The starting design is a 70-residue minibinder that lays two helices against its target, a pyridoxamine 5'-phosphate oxidase family protein from Alphaproteobacteria.

Target sequence: MEDPSRLYHPGNRALQDAFDGRRVADALEKHRRHEAFWDDDIALIHAAPFFFIASGAEGRMDVSFKGGAPGFVRVTGPATLEWEELDGNSMYLTLGNLAVNPSCALLFMRFDGASLRLRVRGQAQVTGKQVRVTATDIFPNCPRYIPDLGTGTPSAYLDPGVAPAWKSRDYVRDILPADDPHKPA

Starting design: GDYFGYYDDEPRSPAYKKYYRKAVRAAKKGTDLYNDAKDNPSKNSKKKKKRSMELAKEAWENYSEAGKNK

Co-folded model of the target and the binder:
């Protein structure tokens, strides 16, 4: 019995066959896809001050930037990573999607001279603002086209005393949640 | 060649490799320290988690140094 691909569905296979790419695609899956984090994965994740997450529900897809200090994403098991959602805009698009559809994909990247890229597909479990993802597919991608944007400087908003200006706008300030740390008095 | 990603598909300078390895070591130590603090709660757990964050920043900086020397 042939083992089915974990990375590719029939749409991928049709294109691979049309362009004589199946042999390369199979080699990439065999040699790069893994189900437990490598040391290099753990390092990239732990050092990352940001990542991107794709989520969706009811036929809608969202992609979100998640920023924090280095270390805000933690690898807590062989295939498990966790983070706490930071103070946001009360839209909860990512958390809301994950609560009803746990499937997600994460992208960890560096845009400096170490131009690194790691993809994680997984299933999320949301508890309050904590997100835990159990990875089903982990694979690095070629950094070939990643631009070098220089060294990253952490966001000033990682200091909890620095309020984002948008929370002071007339149509926002009086309707912020009562416990928002930046709600004007 | 094999173009699967940054895990050594391209030639790198000795300086790049030095800083890259420093980044990986710091990050792994920080990850282990966080998990120790989480799995074995004690009066030192807050200090271990703080040290884990410092090691993450160290790893970030060493990745940046590696990139300057690729």
């Amino acid at each position: 019995m042939e083992d089915p691909s974990r990375l590719y569905h029939p749409g991928n296979r049709a294109l691979q066959d049309a362009f004589d790419g199946r042999r390369v695609a199979d080699a990439l899956e065999k040699h790069r896809r893994h189900e437990a984090f490598w040391d290099d994965d753990i390092a990239l994740i732990h050092a990352a001050p940001f990542f991107f997450i794709a989520s969706g529900a009811e036929g809608r897809m969202d992609v979100s930037f998640k920023g924090g200090a280095p270390g805000f994403v933690r690898v807590t098991g062989p295939a498990t990573l966790e983070w706490e959602e930071l103070d946001g805009n009360s839209m909860y698009l990512t958390l809301g999607n994950l609560a009803v559809n746990p499937s997600c994909a994460l992208l960890f990247m560096r845009f400096d001279g170490a131009s690194l890229r790691l993809r994680v597909r997984g299933q999320a479990q949301v508890t309050g603002k904590q997100v835990r993802v159990t990875a089903t597919d982990i694979f690095p991608n070629c950094p070939r086209y990643i631009p070098d944007l220089g060294t990253g400087t952490p966001s000033a908003y990682l200091d909890p005393g620095v309020a984002p200006a948008w929370k002071s706008r007339d149509y926002v300030r009086d309707i912020l949640p009562a416990d928002d740390p930046h709600k004007p008095a | 060649g094999d173009y699967f990603g940054y895990y050594d598909d391209e030639p790198r300078s000795p300086a790049y490799k030095k800083y890259y390895r420093k980044a990986v070591r710091a990050a792994k130590k920080g990850t282990d320290l966080y998990n120790d603090a989480k799995d074995n709660p004690s009066k030192n757990s807050k200090k271990k988690k703080k040290r884990s964050m410092e090691l993450a920043k160290e790893a970030w900086e060493n990745y940046s140094e590696a990139g300057k020397n690729k």

Both binder helices rest on the target helix running from D39 to A47. The first also reaches the target strand R74 to T76, and the second meets target P49, P70 and R110. The binder's opening loop lies near target R32 and W38. Every structure and binding outcome here is predicted by computer, and none is measured.

## Positions 24 and 30

What happens with V to I at position 24 and G to L at position 30, both in the binder's first helix?

Result: Predicted affinity is far lower, and no reliable pose emerges. Binder V24 rests on target A43, while binder G30 grazes target H46. Larger side chains may crowd the target helix, though neither replacement is isolated.

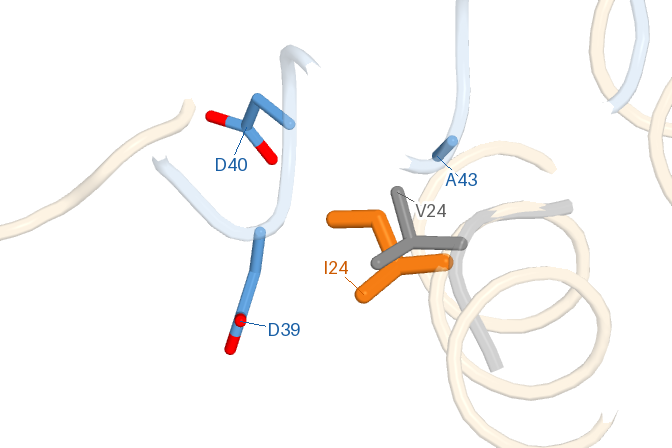
V to I at position 24, overlaid on the earlier pose, with the old side chain gray, the new orange, and target D39, D40 and A43 blue. The close-ups each come from a single predicted structure, whose polar contacts are dashed; the text goes by what most predictions agree on, which may be fewer bonds.

## Positions 56 and 59

How do A to V at position 56 and A to G at position 59 fare in the second helix?

Result: The pair ranks far worse, with no dependable placement. Binder A56 sits against target H46 and P70, and binder A59 brushes target A47. This variant alone cannot separate added bulk from a lost methyl group.

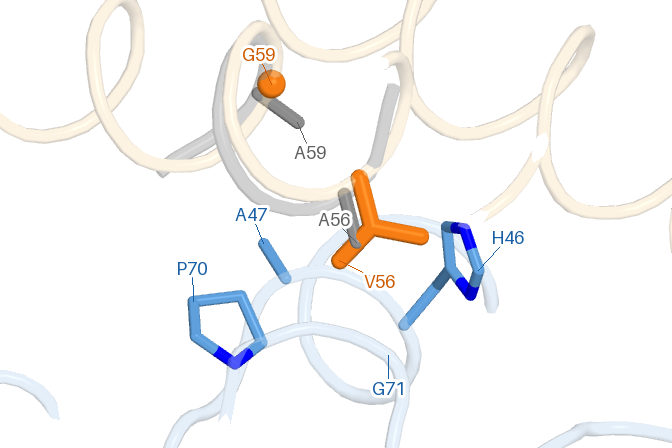
A to V at position 56 and A to G at position 59, overlaid on the earlier pose beside target H46, A47 and P70.

## Position 35

What does N to H at position 35 do?

Result: It is predicted to weaken binding greatly. In the first helix, binder N35 hydrogen-bonds to the backbone of target V75. A bulkier ring may be unable to reproduce the amide's geometry, but the variant's pose is too uncertain to tell.

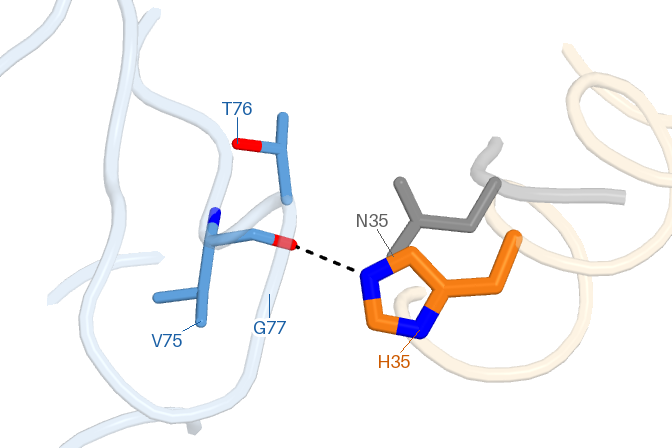
N to H at position 35, beside target V75, T76 and G77.

## Position 56

What about A to V at position 56 alone?

Result: It is expected to hurt badly, again leaving no credible pose. This replacement is enough by itself, suggesting that branched valine cannot fit where alanine meets target H46 and P70.

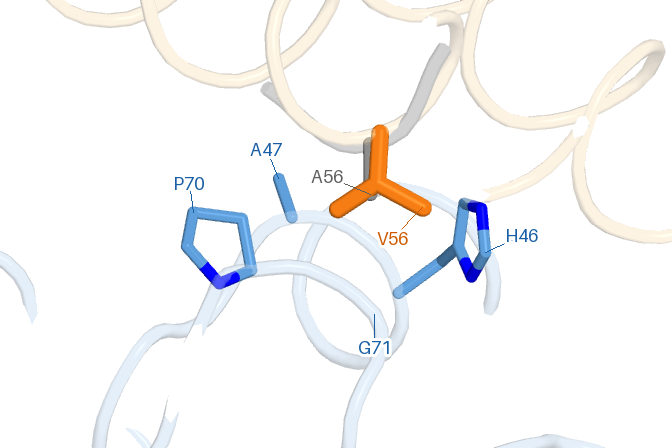
A to V at position 56, overlaid on the earlier pose near target H46 and P70.

## Positions 60 and 64

What follows from W to H at position 60 with S to R at position 64, both in the second helix?

Result: Predicted affinity is higher, and this variant becomes the current lead, carrying both replacements forward. Binder H60 keeps tryptophan's contacts with target P49 and P70, gives up target A47, and hydrogen-bonds to target R110. Binder R64 trades serine's hydrogen bonds to target R110 and D112 for packing against target D112 and T151. A polar ring and a positive side chain may suit this charged patch, but the credit cannot be divided.

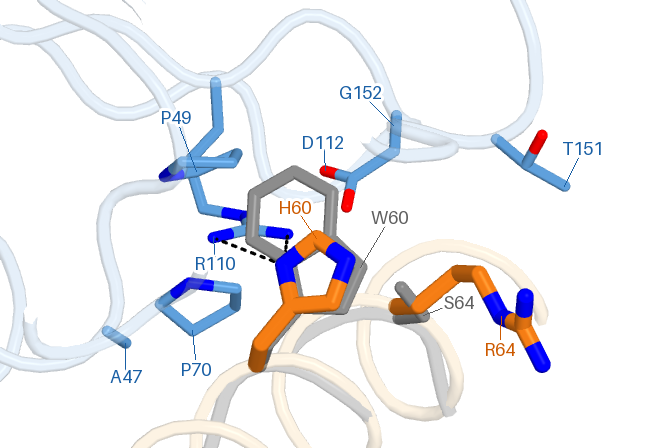
W to H at position 60 and S to R at position 64, with target P49, P70, R110, D112 and T151.

## Position 4

Does F to H at position 4, in the opening loop, matter?

Result: The variant ranks about the same and is not kept. Histidine preserves phenylalanine's contact with target W38 and adds a hydrogen bond to target D40, which may merely replace one made with water.

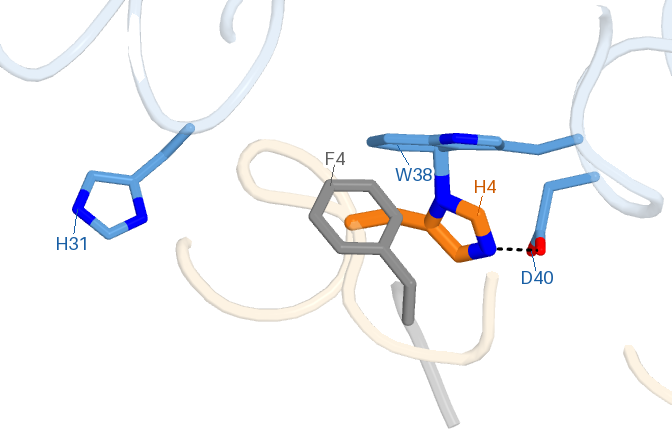
F to H at position 4, near target H31, W38 and D40.

## Position 28

How does the first helix take K to F at position 28?

Result: This is expected to reduce affinity. Phenylalanine still lies against target D39 and I42, but lysine's salt bridge to that aspartate is gone. The missing charge is a likely cause, although contacts also shift elsewhere.

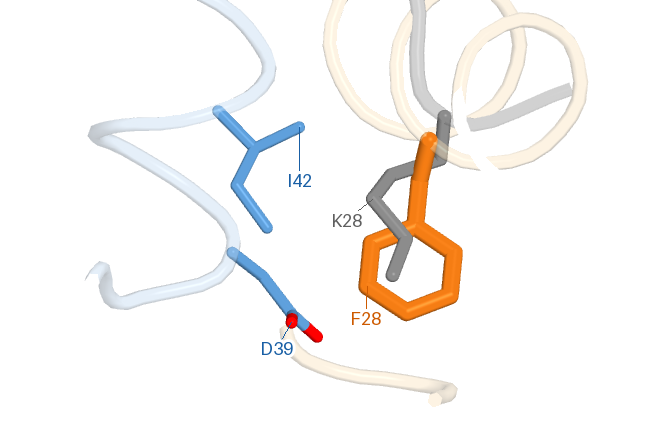
K to F at position 28, with target D39 and I42.

## Position 27

And A to T at position 27, next door?

Result: Predicted affinity is much lower, and the binder cannot be placed reliably. Its A27 nestles against target A43 and H46, where threonine's branched, polar side chain probably lacks room.

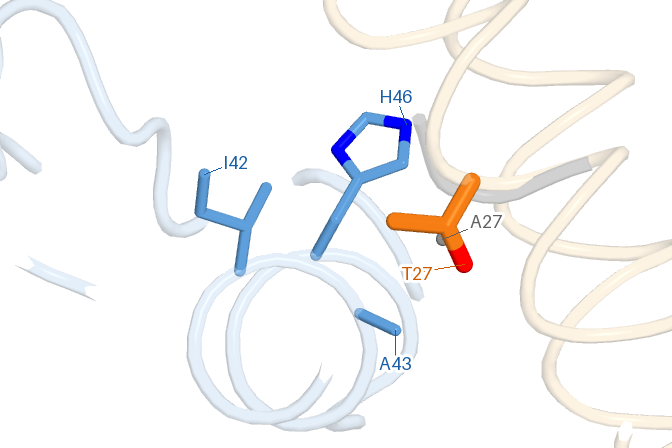
A to T at position 27, overlaid on the earlier pose beside target I42, A43 and H46.

## Position 34

What comes of Y to L at position 34, further along the first helix?

Result: The variant ranks worse. Both side chains touch target R74, but a flat aromatic ring may suit arginine better. Binder K38 also moves from target T76 to target E82, so the cause is uncertain.

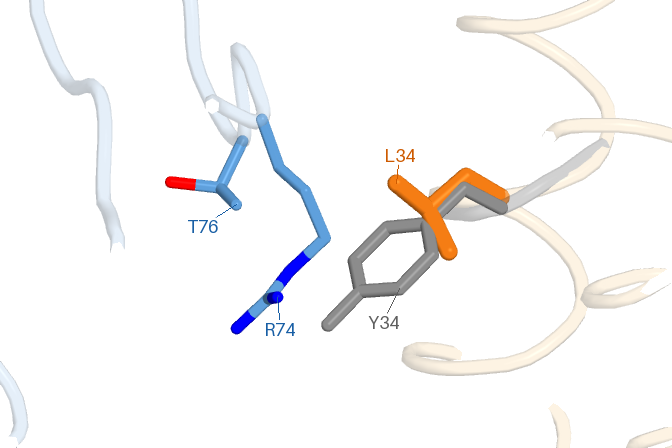
Y to L at position 34, beside target R74 and T76.

## Positions 20 and 56

Where do Y to R at position 20 and A to L at position 56 take the design?

Result: Together they are predicted to weaken binding sharply, with no trustworthy pose. Binder Y20, in the first helix, hydrogen-bonds to target D40 and touches target L116. Losing it may matter, and leucine may crowd target H46 and P70, as valine seems to.

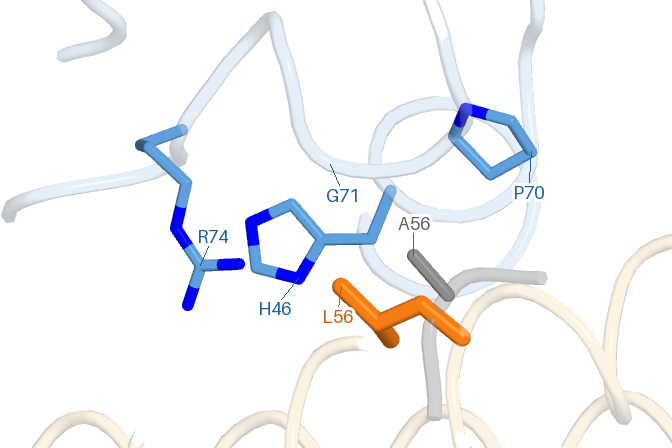
A to L at position 56, near target H46, P70 and G71.

## Position 59

What is the effect of A to L at position 59?

Result: It ranks far worse. Where alanine only skims target A47, leucine contacts target A43, H46 and A47. However, binder V24 loses target A43 and binder A27 loses target H46. The added bulk seems to displace the first helix, so new contacts can cost existing ones.

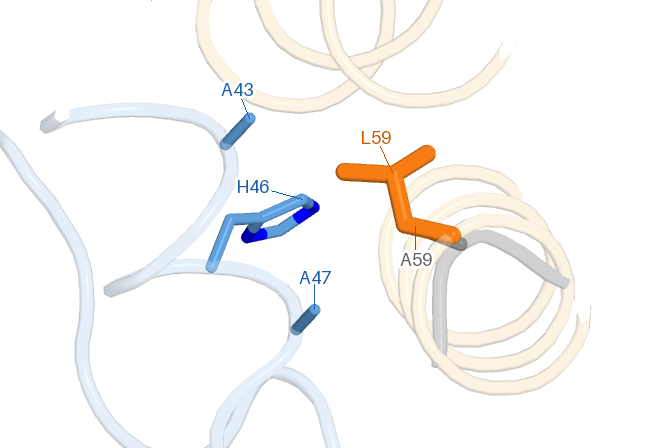
A to L at position 59, with target A43, H46 and A47.

## Positions 4 and 56

How does F to H at position 4 combine with A to G at position 56?

Result: Predicted affinity is essentially unchanged, and neither is kept. Binder H4 again hydrogen-bonds to target D40. Glycine only brushes target H46 and P70, while binder S52, M53 and A59 gain contacts, perhaps compensating for the missing methyl.

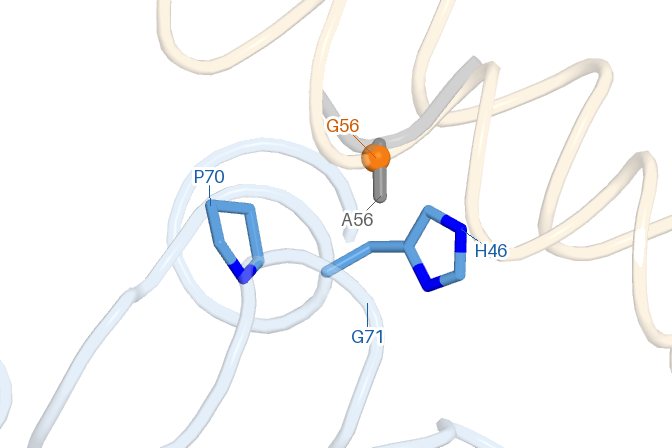
A to G at position 56, beside target H46, P70 and G71.

## Position 4 again

What about F to Y at position 4?

Result: It ranks level with the current lead, which stays. The ring leaves target W38 and just grazes target D40, suggesting that the original contact contributes little.

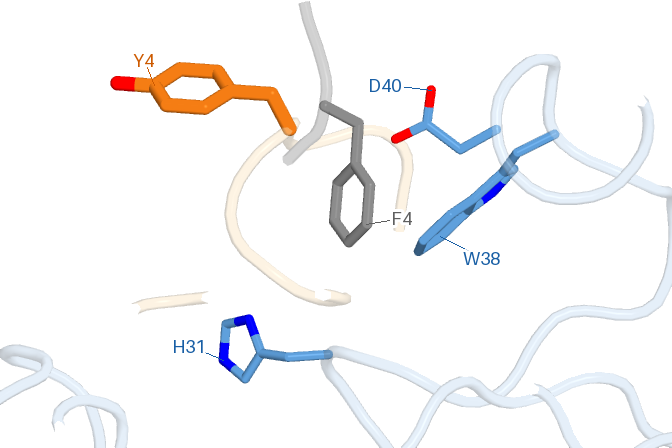
F to Y at position 4, with target H31, W38 and D40.

## Position 7

What does Y to F at position 7 change in the opening loop?

Result: It is expected neither to help nor to hurt, and is set aside. Either ring rests on target L116, so the hydroxyl appears dispensable. In the starting design binder Y7 has different partners, hinting at a loosely placed loop.

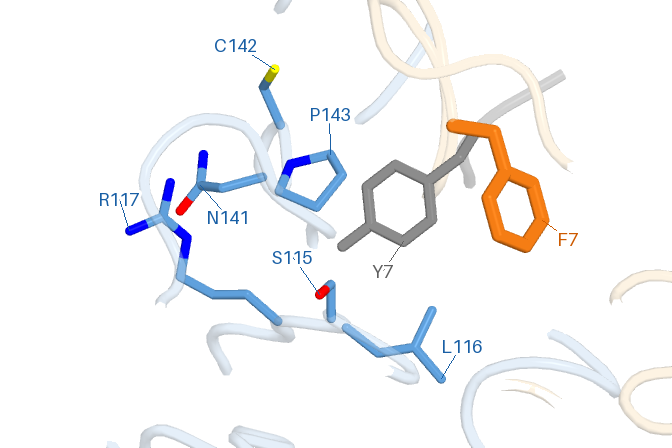
Y to F at position 7, near target S115, L116 and P143.

## Positions 6 and 15

How do Y to P at position 6 and A to K at position 15 fare?

Result: Predicted affinity holds about steady, and the current lead stands. In the loop, proline settles against target R32, W38 and P140, where tyrosine makes little contact. These gains do not explain the flat outcome. Binder position 15, in the first helix, has no lasting target contact either way.

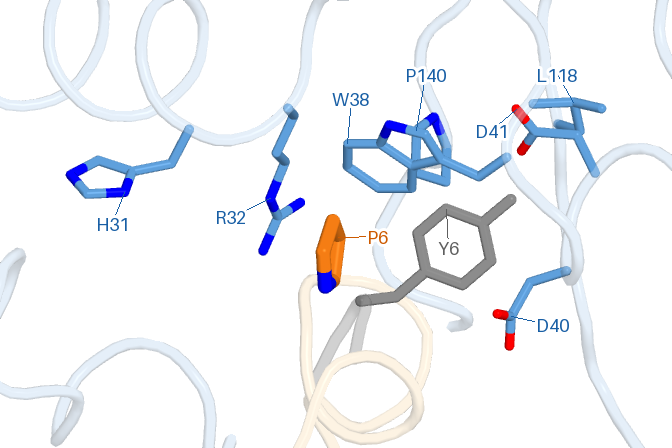
Y to P at position 6, with target R32, W38 and P140.

## Positions 4 and 46

What if F to Y at position 4 accompanies K to E at position 46?

Result: The pair ranks about the same and is not carried forward. Binder position 4 loses its contact with target W38. The charge reversal in the second helix probably matters little because neither side chain steadily engages the target.

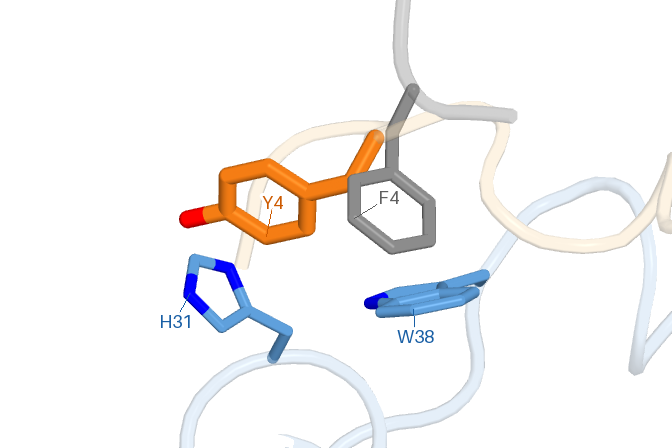
F to Y at position 4, with target H31 and W38.

## Positions 5 and 56

What happens with G to R at position 5 and A to F at position 56?

Result: They are expected to reduce affinity greatly, and no convincing pose remains. Binder G5, in the loop, has no stable target partner. Crowding of target H46 and P70 by phenylalanine is the likelier cause, though it is not tested alone.

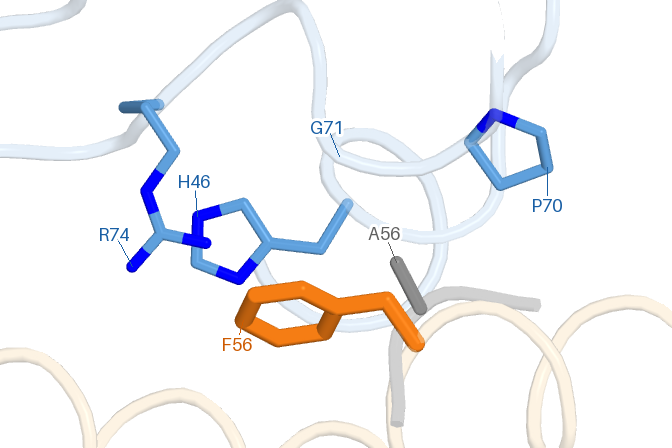
A to F at position 56, near target H46, P70 and R74.

## Position 59 again

What does A to G at position 59 do alone?

Result: It is predicted to strengthen binding and joins the current lead. Like alanine, glycine hardly reaches target A47, but binder S52 gains a hydrogen bond to target H46. Although glycine usually destabilizes helices, removing the methyl may allow a closer fit, consistent with leucine's poor showing here. The earlier pairing with valine at position 56 evidently masks this benefit.

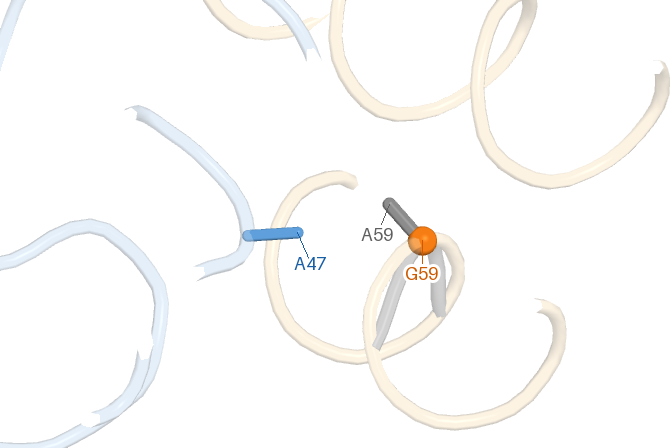
A to G at position 59, beside target A47.

## The best design

The best design overall carries A to G at position 59, W to H at position 60 and S to R at position 64. It ranks far better than the start, and its interface is predicted with confidence.

Final sequence: GDYFGYYDDEPRSPAYKKYYRKAVRAAKKGTDLYNDAKDNPSKNSKKKKKRSMELAKEGHENYREAGKNK

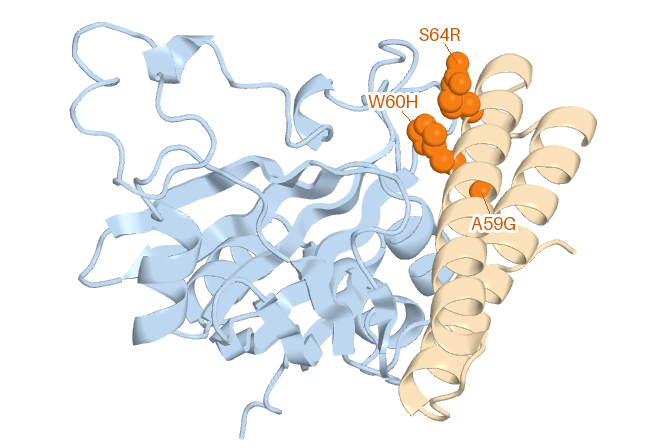
The final complex, with the target pale blue, the binder pale orange and side chains that differ from the start as orange spheres.

## What this target wants

The predictions favor small binder residues facing target A43, H46, A47 and P70: alanine at position 27, alanine or glycine at 56, and glycine at 59. Around them, they favor lysine at 28 to pair with target D39, tyrosine at 34 against target R74, and asparagine at 35 for the backbone of target V75. Binder H60 and R64 are favored as a pair near target R110 and D112. Binder Y63 also packs broadly in the models, though no variant tests it.

The replacements tried at loop positions 4, 6 and 7 offer no clear predicted gain. The predictions argue against giving up the first helix's salt bridge or its hydrogen bond to the target backbone, and most consistently against adding bulk where the binder's helices meet the target's.